Our target is a YbjN domain-containing protein, or possibly one domain of it, with this sequence: MPDAEAGSDALGPFEAPEPADPDTSRLLRDFVGRSGYEAGSSGHGWRILVPMRLDRRQAVYFGQAGTDTEGRPIVSLVSVCGPASDRDARVLLKLNARSVDGHFAIKVLRGEEYFVVIRNLTADSLANLDAGGLVRRIAESADCLEDRLSRGLDLY

The site is a mostly helical surface where leucines and a valine lie among charged side chains, many of them basic. We start from this 91-residue minibinder: SRPITLSDLEAAYRSAMFDLMEVEIDEDDNRGGSGELLEAYRRRARELRRVLDDLIEMIKIYRRTGRVDRRLLERVRRIDPELYERTFGGR

The predicted pose of the binder on its target:
């Protein structure tokens, strides 16, 4: 399946996540394995494919995204919703007030701004998380927004 | 002015959809408010749903014919002149 999944690496996490150090890489790989979803490499991280309804799949990108002020590695789960606009950002901020596991944000992908659902975590917290549940909820949040914004348009 | 394209119609649909989502959020946040306030949100939501229906129909017509239905476009302008201006203004 090289081109179906690898061909969409152009939509990977923004400006590419940094290469993970060896300990963080192990934690990422263990999390991906625990998630139970199909996954493959994407840039310096992982692309996790979550089944949605009607045989669609929503990608969640997962990788190291810097360090906090204490030097702890930060990892991100990111799922892309669609092109960003300033007008629409206000609505997404209101939606964030209800968010439990991830929040809407703007990220740059190949020079263009996109709305995403993102969760940032310290790498050492990954072992304590329900990997499958978290990945699924992030994917569902992003898919729901994309579906509402585009489903009526896609019927033709 | 420049011709309205399918991309313009799709952008208008997306923009109206965000406006509807915001009204729905605001209505929910104000369920304890006055009936007058709640009815204003509900009236706005009904307007946006009419605009969305018209935009969908215009998109269907455009995909079939390559033309923008001018009667529907004018109806959208009457119902929501602000949306019209920010998405089709300068056309």
């Amino acid at each position: 399946m090289p081109d179906a999944e690898a061909g969409s690496d152009a939509l990977g996490p923004f400006e590419a996540p940094e290469p993970a150090d060896p300990d963080t890489s192990r934690l990422l790989r263990d999390f991906v394995g625990r998630s139970g979803y199909e996954a493959g490499s994407s840039g310096h991280g992982w692309r996790i494919l979550v089944p949605m309804r009607l045989d669609r799949r929503q990608a969640v990108y997962f990788g190291q995204a810097g360090t906090d002020t204490e030097g702890r590695p930060i990892v991100s789960l990111v799922s892309v919703c669609g092109p960003a606009s300033d007008r629409d950002a206000r609505v997404l901020l209101k939606l964030n007030a209800r968010s439990v596991d991830g929040h809407f944000a703007i990220k740059v992908l190949r020079g263009e701004e996109y709305f995403v659902v993102i969760r940032n975590l310290t790498a050492d917290s990954l072992a304590n998380l329900d990997a499958g549940g978290l990945v699924r909820r992030i994917a569902e949040s992003a898919d729901c927004l994309e579906d509402r914004l585009s489903r009526g348009l896609d019927l033709y | 002015s420049r011709p309205i394209t399918l991309s313009d119609l799709e952008a208008a649909y997306r923009s109206a959809m965000f406006d509807l989502m915001e009204v729905e959020i605001d209505e929910d946040d104000n369920r304890g408010g006055s009936g007058e306030l709640l009815e204003a949100y509900r009236r706005r939501a009904r307007e946006l749903r009419r605009v969305l229906d018209d935009l969908i129909e215009m998109i269907k017509i455009y995909r079939r014919t390559g033309r923008v239905d001018r009667r529907l476009l004018e109806r959208v302008r009457r119902i929501d002149p602000e949306l019209y201006e920010r998405t089709f203004g300068g056309r």

All the structures and outcomes here come from computation, and none from experiment. Substitutions are always in the binder, and each candidate is built on and compared with the best design so far, which we call the reference.

## Candidate 1: Asp19Glu

Asp19, on the binder's first helix, forms a salt bridge with target Arg87. With Asp19Glu, predicted binding is on par with the reference, so the starting design stays. The longer glutamate only grazes Arg87, while binder Tyr13 gains a hydrogen bond to the backbone of target Gly152. The bridge may be dispensable, or its loss offset.

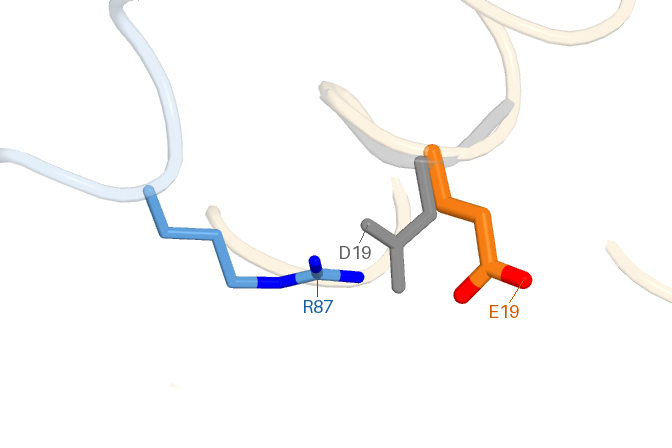
Asp19Glu beside target Arg87, with the old side chain gray, the new one orange and the target's residues blue. Dashes in these pictures mark polar contacts in a single prediction; a bond that most other predictions lack is treated as absent in the text.

## Candidate 2: Ile4Val

Ile4 sits in a loop with no lasting target contact. The complex bearing Ile4Val is likely no different in strength, and we keep the reference. Valine makes no lasting contact either, which probably explains the indifference.

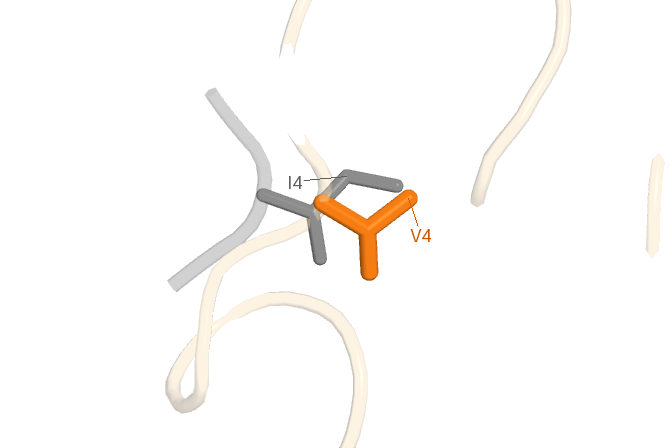
Ile4Val, with no target residue near enough to draw.

## Candidate 3: Asp28Ser

Asp28, on the first helix, forms a salt bridge with target Arg98. The predicted outcome for Asp28Ser is a wash, so it is not kept. Serine hydrogen-bonds to the same arginine, and a neutral partner may suffice because binder Asp29 still supplies a charge.

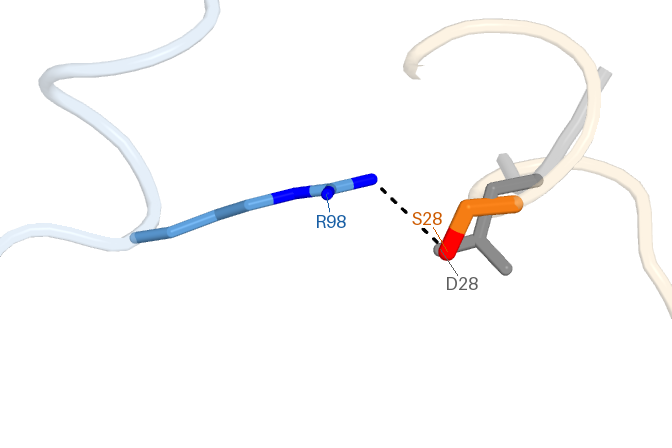
Asp28Ser with target Arg98.

## Candidate 4: Leu20Ile+Glu22Leu+Glu24Arg+Arg63Met

On the first helix, Leu20 brushes target Arg148, Glu24 pairs with it, and Glu22 bridges target Arg90 and Lys94 while resting against Val91. On the second, Arg63 hydrogen-bonds to the backbone of target Leu153 and lies against Tyr156.

Should these substitutions be adopted, we expect the target to be held far more weakly, so we drop them. No reliable binding arrangement emerges. Removing two acids and placing an arginine opposite Arg148 is a plausible cause, though we cannot separate the four changes.

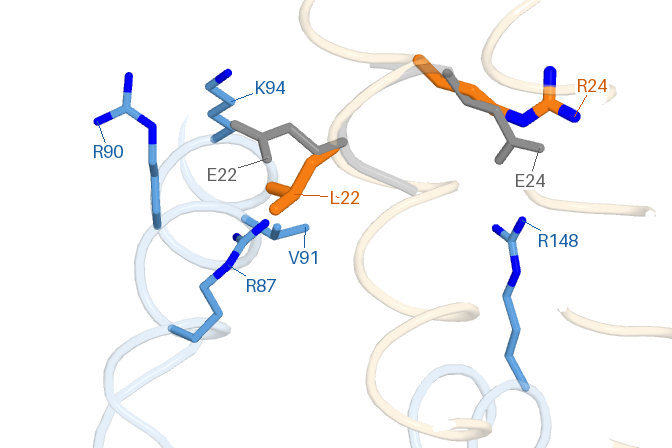
Glu22Leu and Glu24Arg overlaid on the reference's pose, with target Arg90, Val91, Lys94 and Arg148.

## Candidate 5: Arg63Val

Here Arg63, with its contacts to target Leu153 and Tyr156, changes alone. If Arg63Val goes ahead, the reference is predicted to be matched, so it stands. Valine loses the hydrogen bond but still touches Tyr156, now joined by binder Ile59. Nonpolar contact seems enough here.

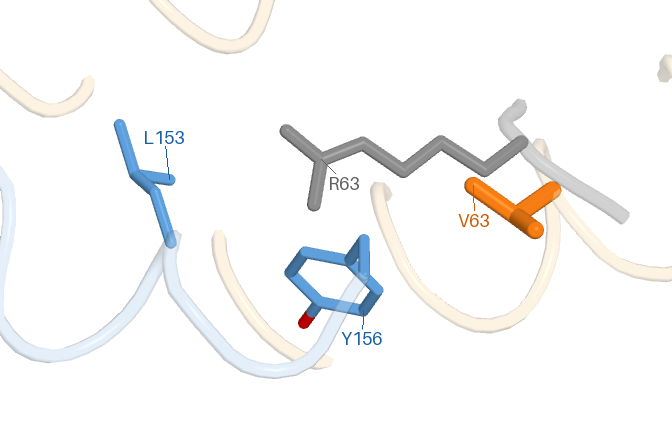
Arg63Val with target Leu153 and Tyr156.

## Candidate 6: Arg14Gln

Arg14, on the first helix, rests against target Leu149. The Arg14Gln variant's computed binding is level with the reference, which remains. Glutamine keeps that contact, and binder Ile59 picks up target Leu155. The positive charge appears unnecessary in this design.

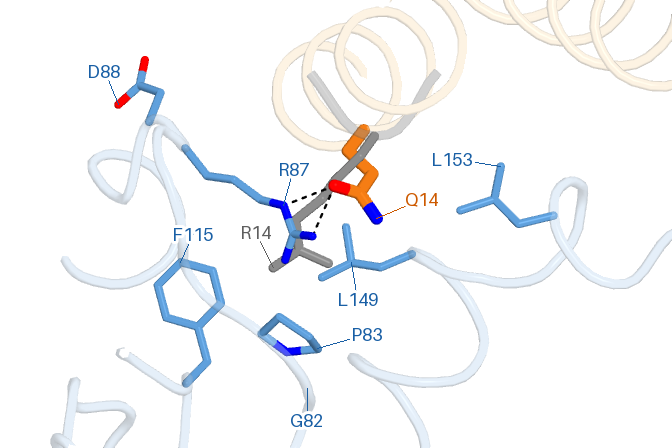
Arg14Gln among target residues including Asp88, Leu149 and Leu153.

## Candidate 7: Phe18Ile+Asp19Trp+Asp29Ser+Arg63Tyr

Phe18, on the first helix, nestles against target Asp88, Val91, Leu92, Phe115 and Leu149. Asp19 and Asp29 pair with target Arg87 and Arg98, and Arg63 touches target Leu153 and Tyr156.

The complex bearing all four substitutions is likely far looser, and we discard it. The model cannot place this binder with confidence. Losing two salt bridges while adding a bulky tryptophan may be responsible, but no single change is isolated.

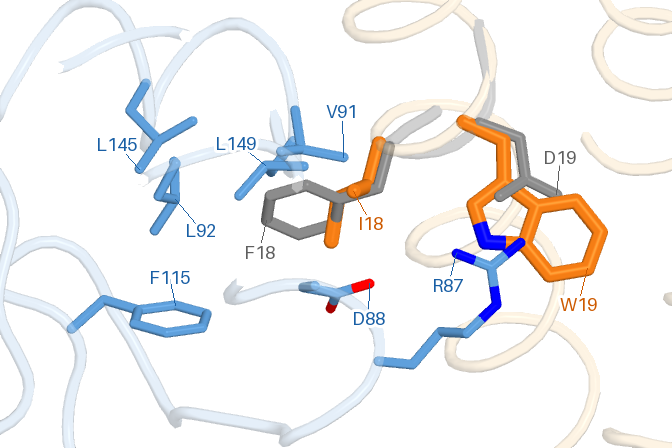
Phe18Ile and Asp19Trp superimposed on the reference's pose, near target Arg87, Val91, Phe115 and Leu149.

## Candidate 8: Lys60Tyr

Lys60, on the second helix, leans on target Tyr156. For Lys60Tyr, the computed result is neither gain nor loss, and lysine stays. Tyrosine touches the same ring, and binder Tyr13 gains a hydrogen bond to the backbone of target Gly152. One packing partner apparently replaces another.

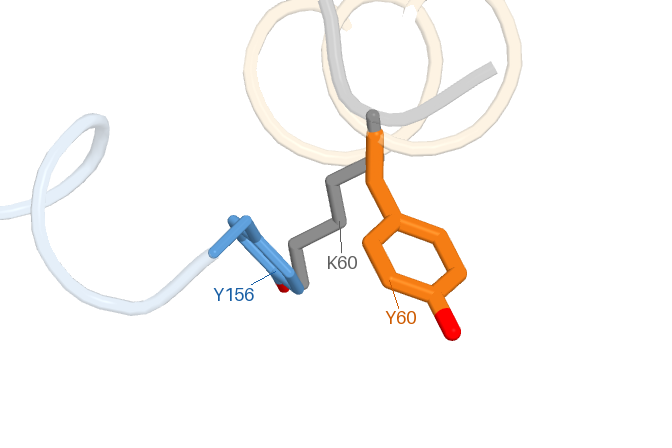
Lys60Tyr with target Tyr156.

## Candidate 9: Phe18Val+Met21Ile+Gly32Asp+Glu57Arg

Phe18 covers the patch around target Val91, and Met21, a turn along, touches target Val91, Leu145 and Arg148. Gly32 in a loop and Glu57 on the second helix have no steady contacts.

With this set adopted, the target is predicted to be held far more tightly, and it becomes our reference. Val18 retains target Asp88 and Val91, Ile21 retains Val91 and Arg148, and Asp32 and Arg57 make no lasting contact. Binder Ser15 gains a hydrogen bond to target Arg87, while binder Glu10 and Arg14 lose packing and Arg63 loses its hydrogen bond.

Compact, branched side chains may seat the helix better. But the contacts alone don't explain the gain, and the credit belongs to the set.

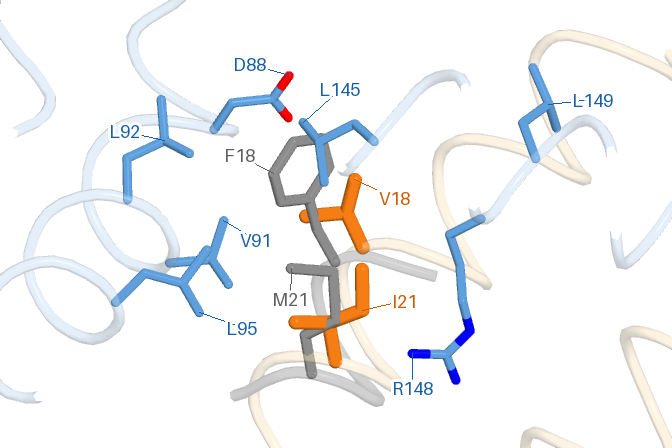
Phe18Val and Met21Ile with target residues including Asp88, Val91, Leu145 and Arg148.

## Candidate 10: Glu22Ser+Glu24Tyr+Asp28Glu+Arg86Lys

Glu22 bridges target Arg90 and Lys94, Glu24 pairs with target Arg148, and Asp28 with target Arg98. Arg86, on the fourth helix, sits near the like charge of target Arg87.

If these changes go ahead, the reference is predicted to remain much the better binder, so we keep it. The variant finds no convincing placement. As in candidate 4, both Glu22 and Glu24 are gone, which suggests they matter without isolating either.

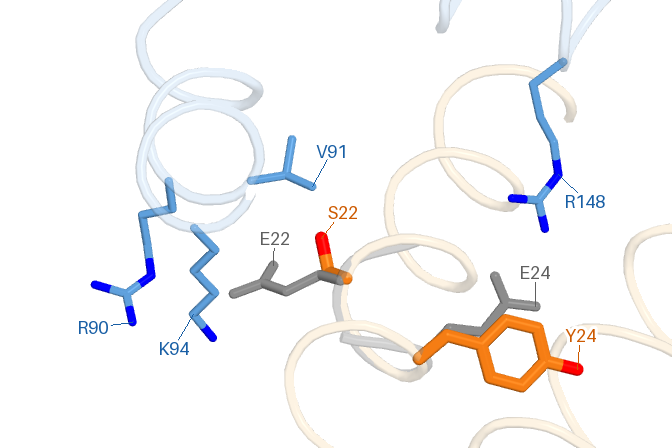
Glu22Ser and Glu24Tyr laid over the reference's pose, with target Arg90, Val91, Lys94 and Arg148.

## Candidate 11: Ala11His

Ala11, on the first helix, makes no steady target contact. Predicted binding for Ala11His is weaker than the reference's, so alanine stays. Histidine makes no steady contact either, and binder Lys60 gains one with target Tyr156. The contacts leave this loss unexplained, although histidine is generally a poorer helix former.

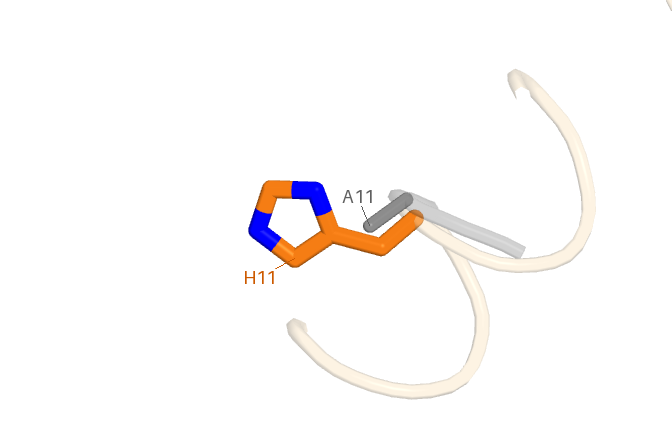
Ala11His, with no target residue within drawing distance.

## Candidate 12: Ile59Glu

Ile59, on the second helix, only skims target Leu153. The complex with Ile59Glu is likely much looser, and we set it aside. No dependable bound structure is obtained. A charge may be costly beside the target's leucines, or may disturb the binder's own packing.

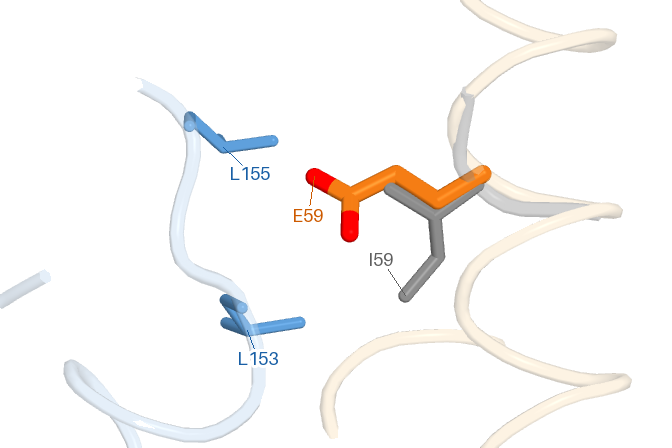
Ile59Glu overlaid on the reference's pose, with target Leu153 and Leu155.

## Candidate 13: Met17Tyr

Met17, on the first helix, lies against target Leu145, Arg148 and Leu149. The predicted outcome for Met17Tyr is a loss, so methionine stays. Tyrosine keeps the first two but loses Leu149. Binder Tyr13 now engages target Arg148 and binder Val18 reaches target Leu145, while Ile21 loses its packing on Arg148 and Glu24 its salt bridge. The rigid ring seems to rearrange a spot that suits flexible methionine.

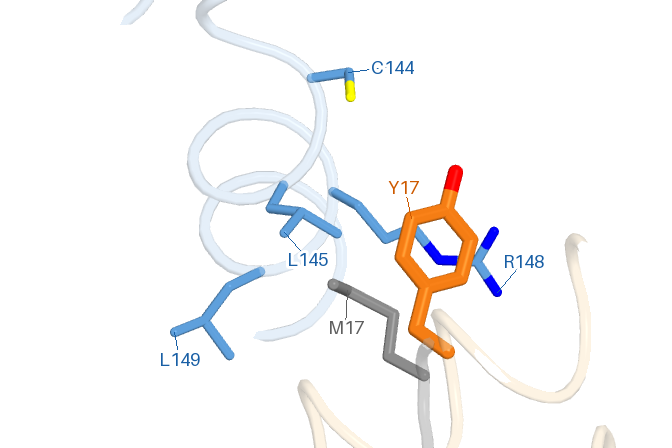
Met17Tyr with target Cys144, Leu145, Arg148 and Leu149.

## Candidate 14: Asp29Glu

Asp29, late in the first helix, forms a salt bridge with target Arg98. Should Asp29Glu be adopted, the expected hold on the target is weaker, so we pass on it. Glutamate scarcely reaches Arg98. The charge is unchanged, but the extra methylene probably misplaces it.

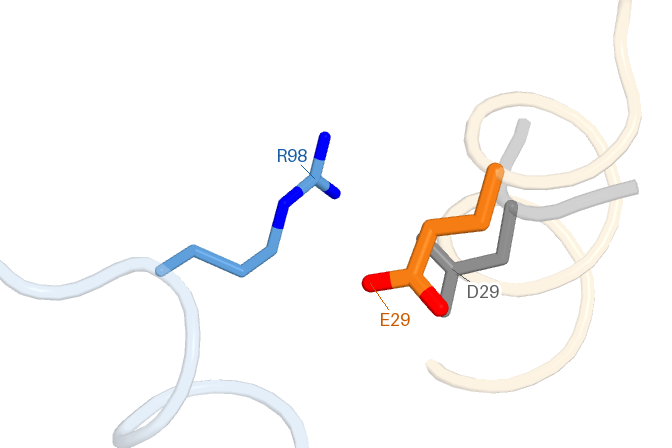
Asp29Glu with target Arg98.

## Candidate 15: Asp26Asn

Asp26, on the first helix, forms a salt bridge with target Lys94. If Asp26Asn goes ahead, the reference is predicted to bind far better, and so it stands. Asparagine offers Lys94 only a hydrogen bond. Binder Glu10, Arg14 and Ile56 gain packing contacts, while Tyr13 loses target Leu149. Since the side chain's shape hardly changes, the missing charge is the likely cause.

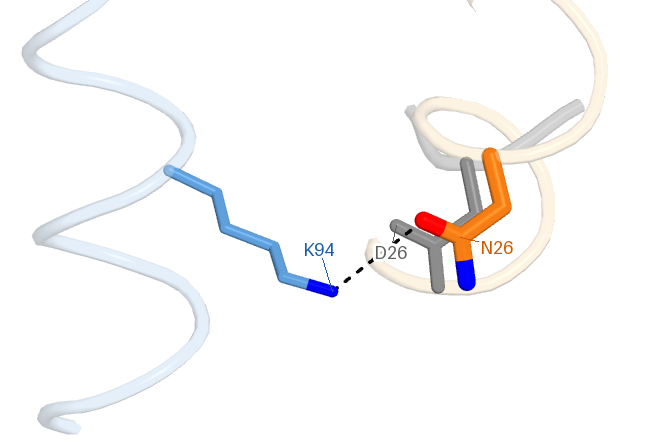
Asp26Asn with target Lys94.

## Candidate 16: Lys60Arg

In the current reference, Lys60 just brushes target Leu155. The Lys60Arg variant's predicted binding is stronger, and it becomes the reference. Arginine forms a salt bridge with target Asp154. Its longer reach and broad guanidinium group probably allow a pairing that neither lysine nor the earlier tyrosine makes.

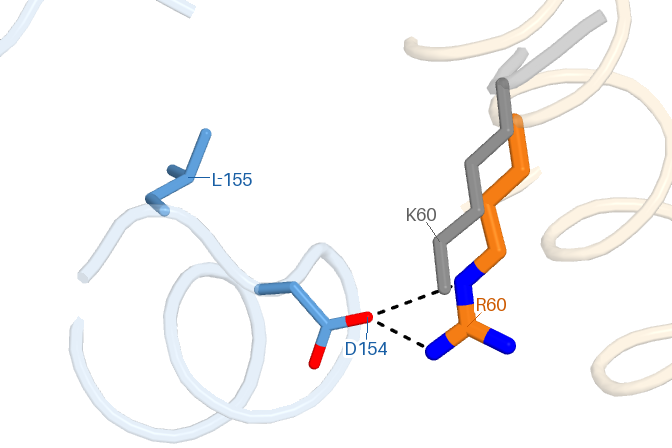
Lys60Arg with target Asp154 and Leu155.

## Candidate 17: Ser15Tyr+Ile21Asp+Ile25Asp+Arg60His

On the first helix, Ser15 hydrogen-bonds to target Arg87, Ile21 rests on target Val91 and Arg148, and Ile25 on target Lys94, Leu95 and Arg98. Arg60 pairs with target Asp154.

The complex bearing these substitutions is likely far looser, and the reference holds. The binder's placement becomes uncertain. Two acids facing nonpolar surface could explain this, though the changes at 15 and 60 may contribute too.

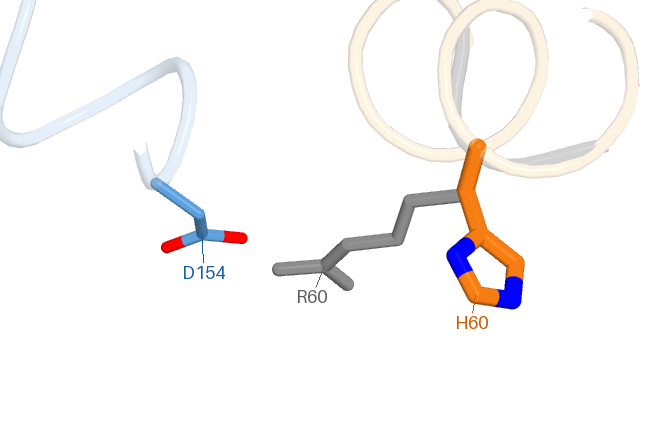
Arg60His superimposed on the reference's pose, with target Asp154.

## What the target wants

The best design carries Phe18Val+Met21Ile+Gly32Asp+Glu57Arg+Lys60Arg and is predicted to bind far better than the start, with a confidently modelled interface. Its sequence is: SRPITLSDLEAAYRSAMVDLIEVEIDEDDNRDGSGELLEAYRRRARELRRVLDDLIRMIRIYRRTGRVDRRLLERVRRIDPELYERTFGGR

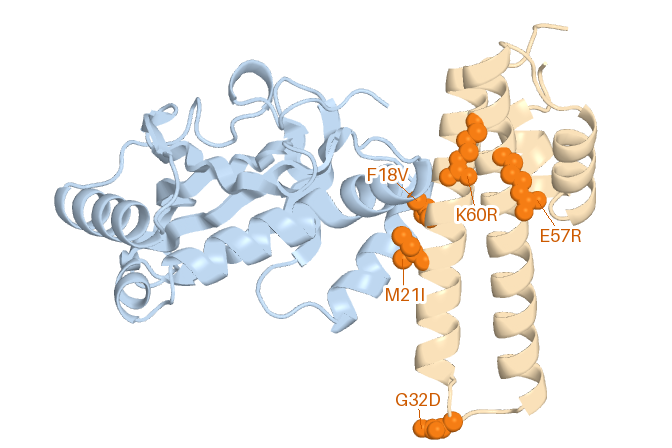
The final complex, with the target pale blue, the binder pale orange and side chains that differ from the start as orange spheres.

The predictions favor a first helix that lays Tyr13, Met17, Val18, Ile21 and Ile25 across target Val91, Leu95, Leu145, Leu149 and Leu153. Flexible methionine is preferred to tyrosine at 17, and compact branched residues fit at 18 and 21, though they arrive only as part of a set.

Around that stripe, they favor acids facing the target's basic residues. The clearest cases are Asp26 at target Lys94 and the short Asp29 at target Arg98, with less direct support for Glu22 and Glu24. Binder Ser15 and Asp19 meet target Arg87, and Arg14 now pairs with target Asp88. On the second helix, the preference is for arginine at 60, reaching target Asp154, and a nonpolar residue at 59.

Positions 4, 14, 19, 28 and 63 each tolerate a substitution in the starting design. What the predictions disfavor is neutralizing Asp26, lengthening Asp29, putting histidine at 11, removing several salt bridges at once, and placing charge against the nonpolar surface.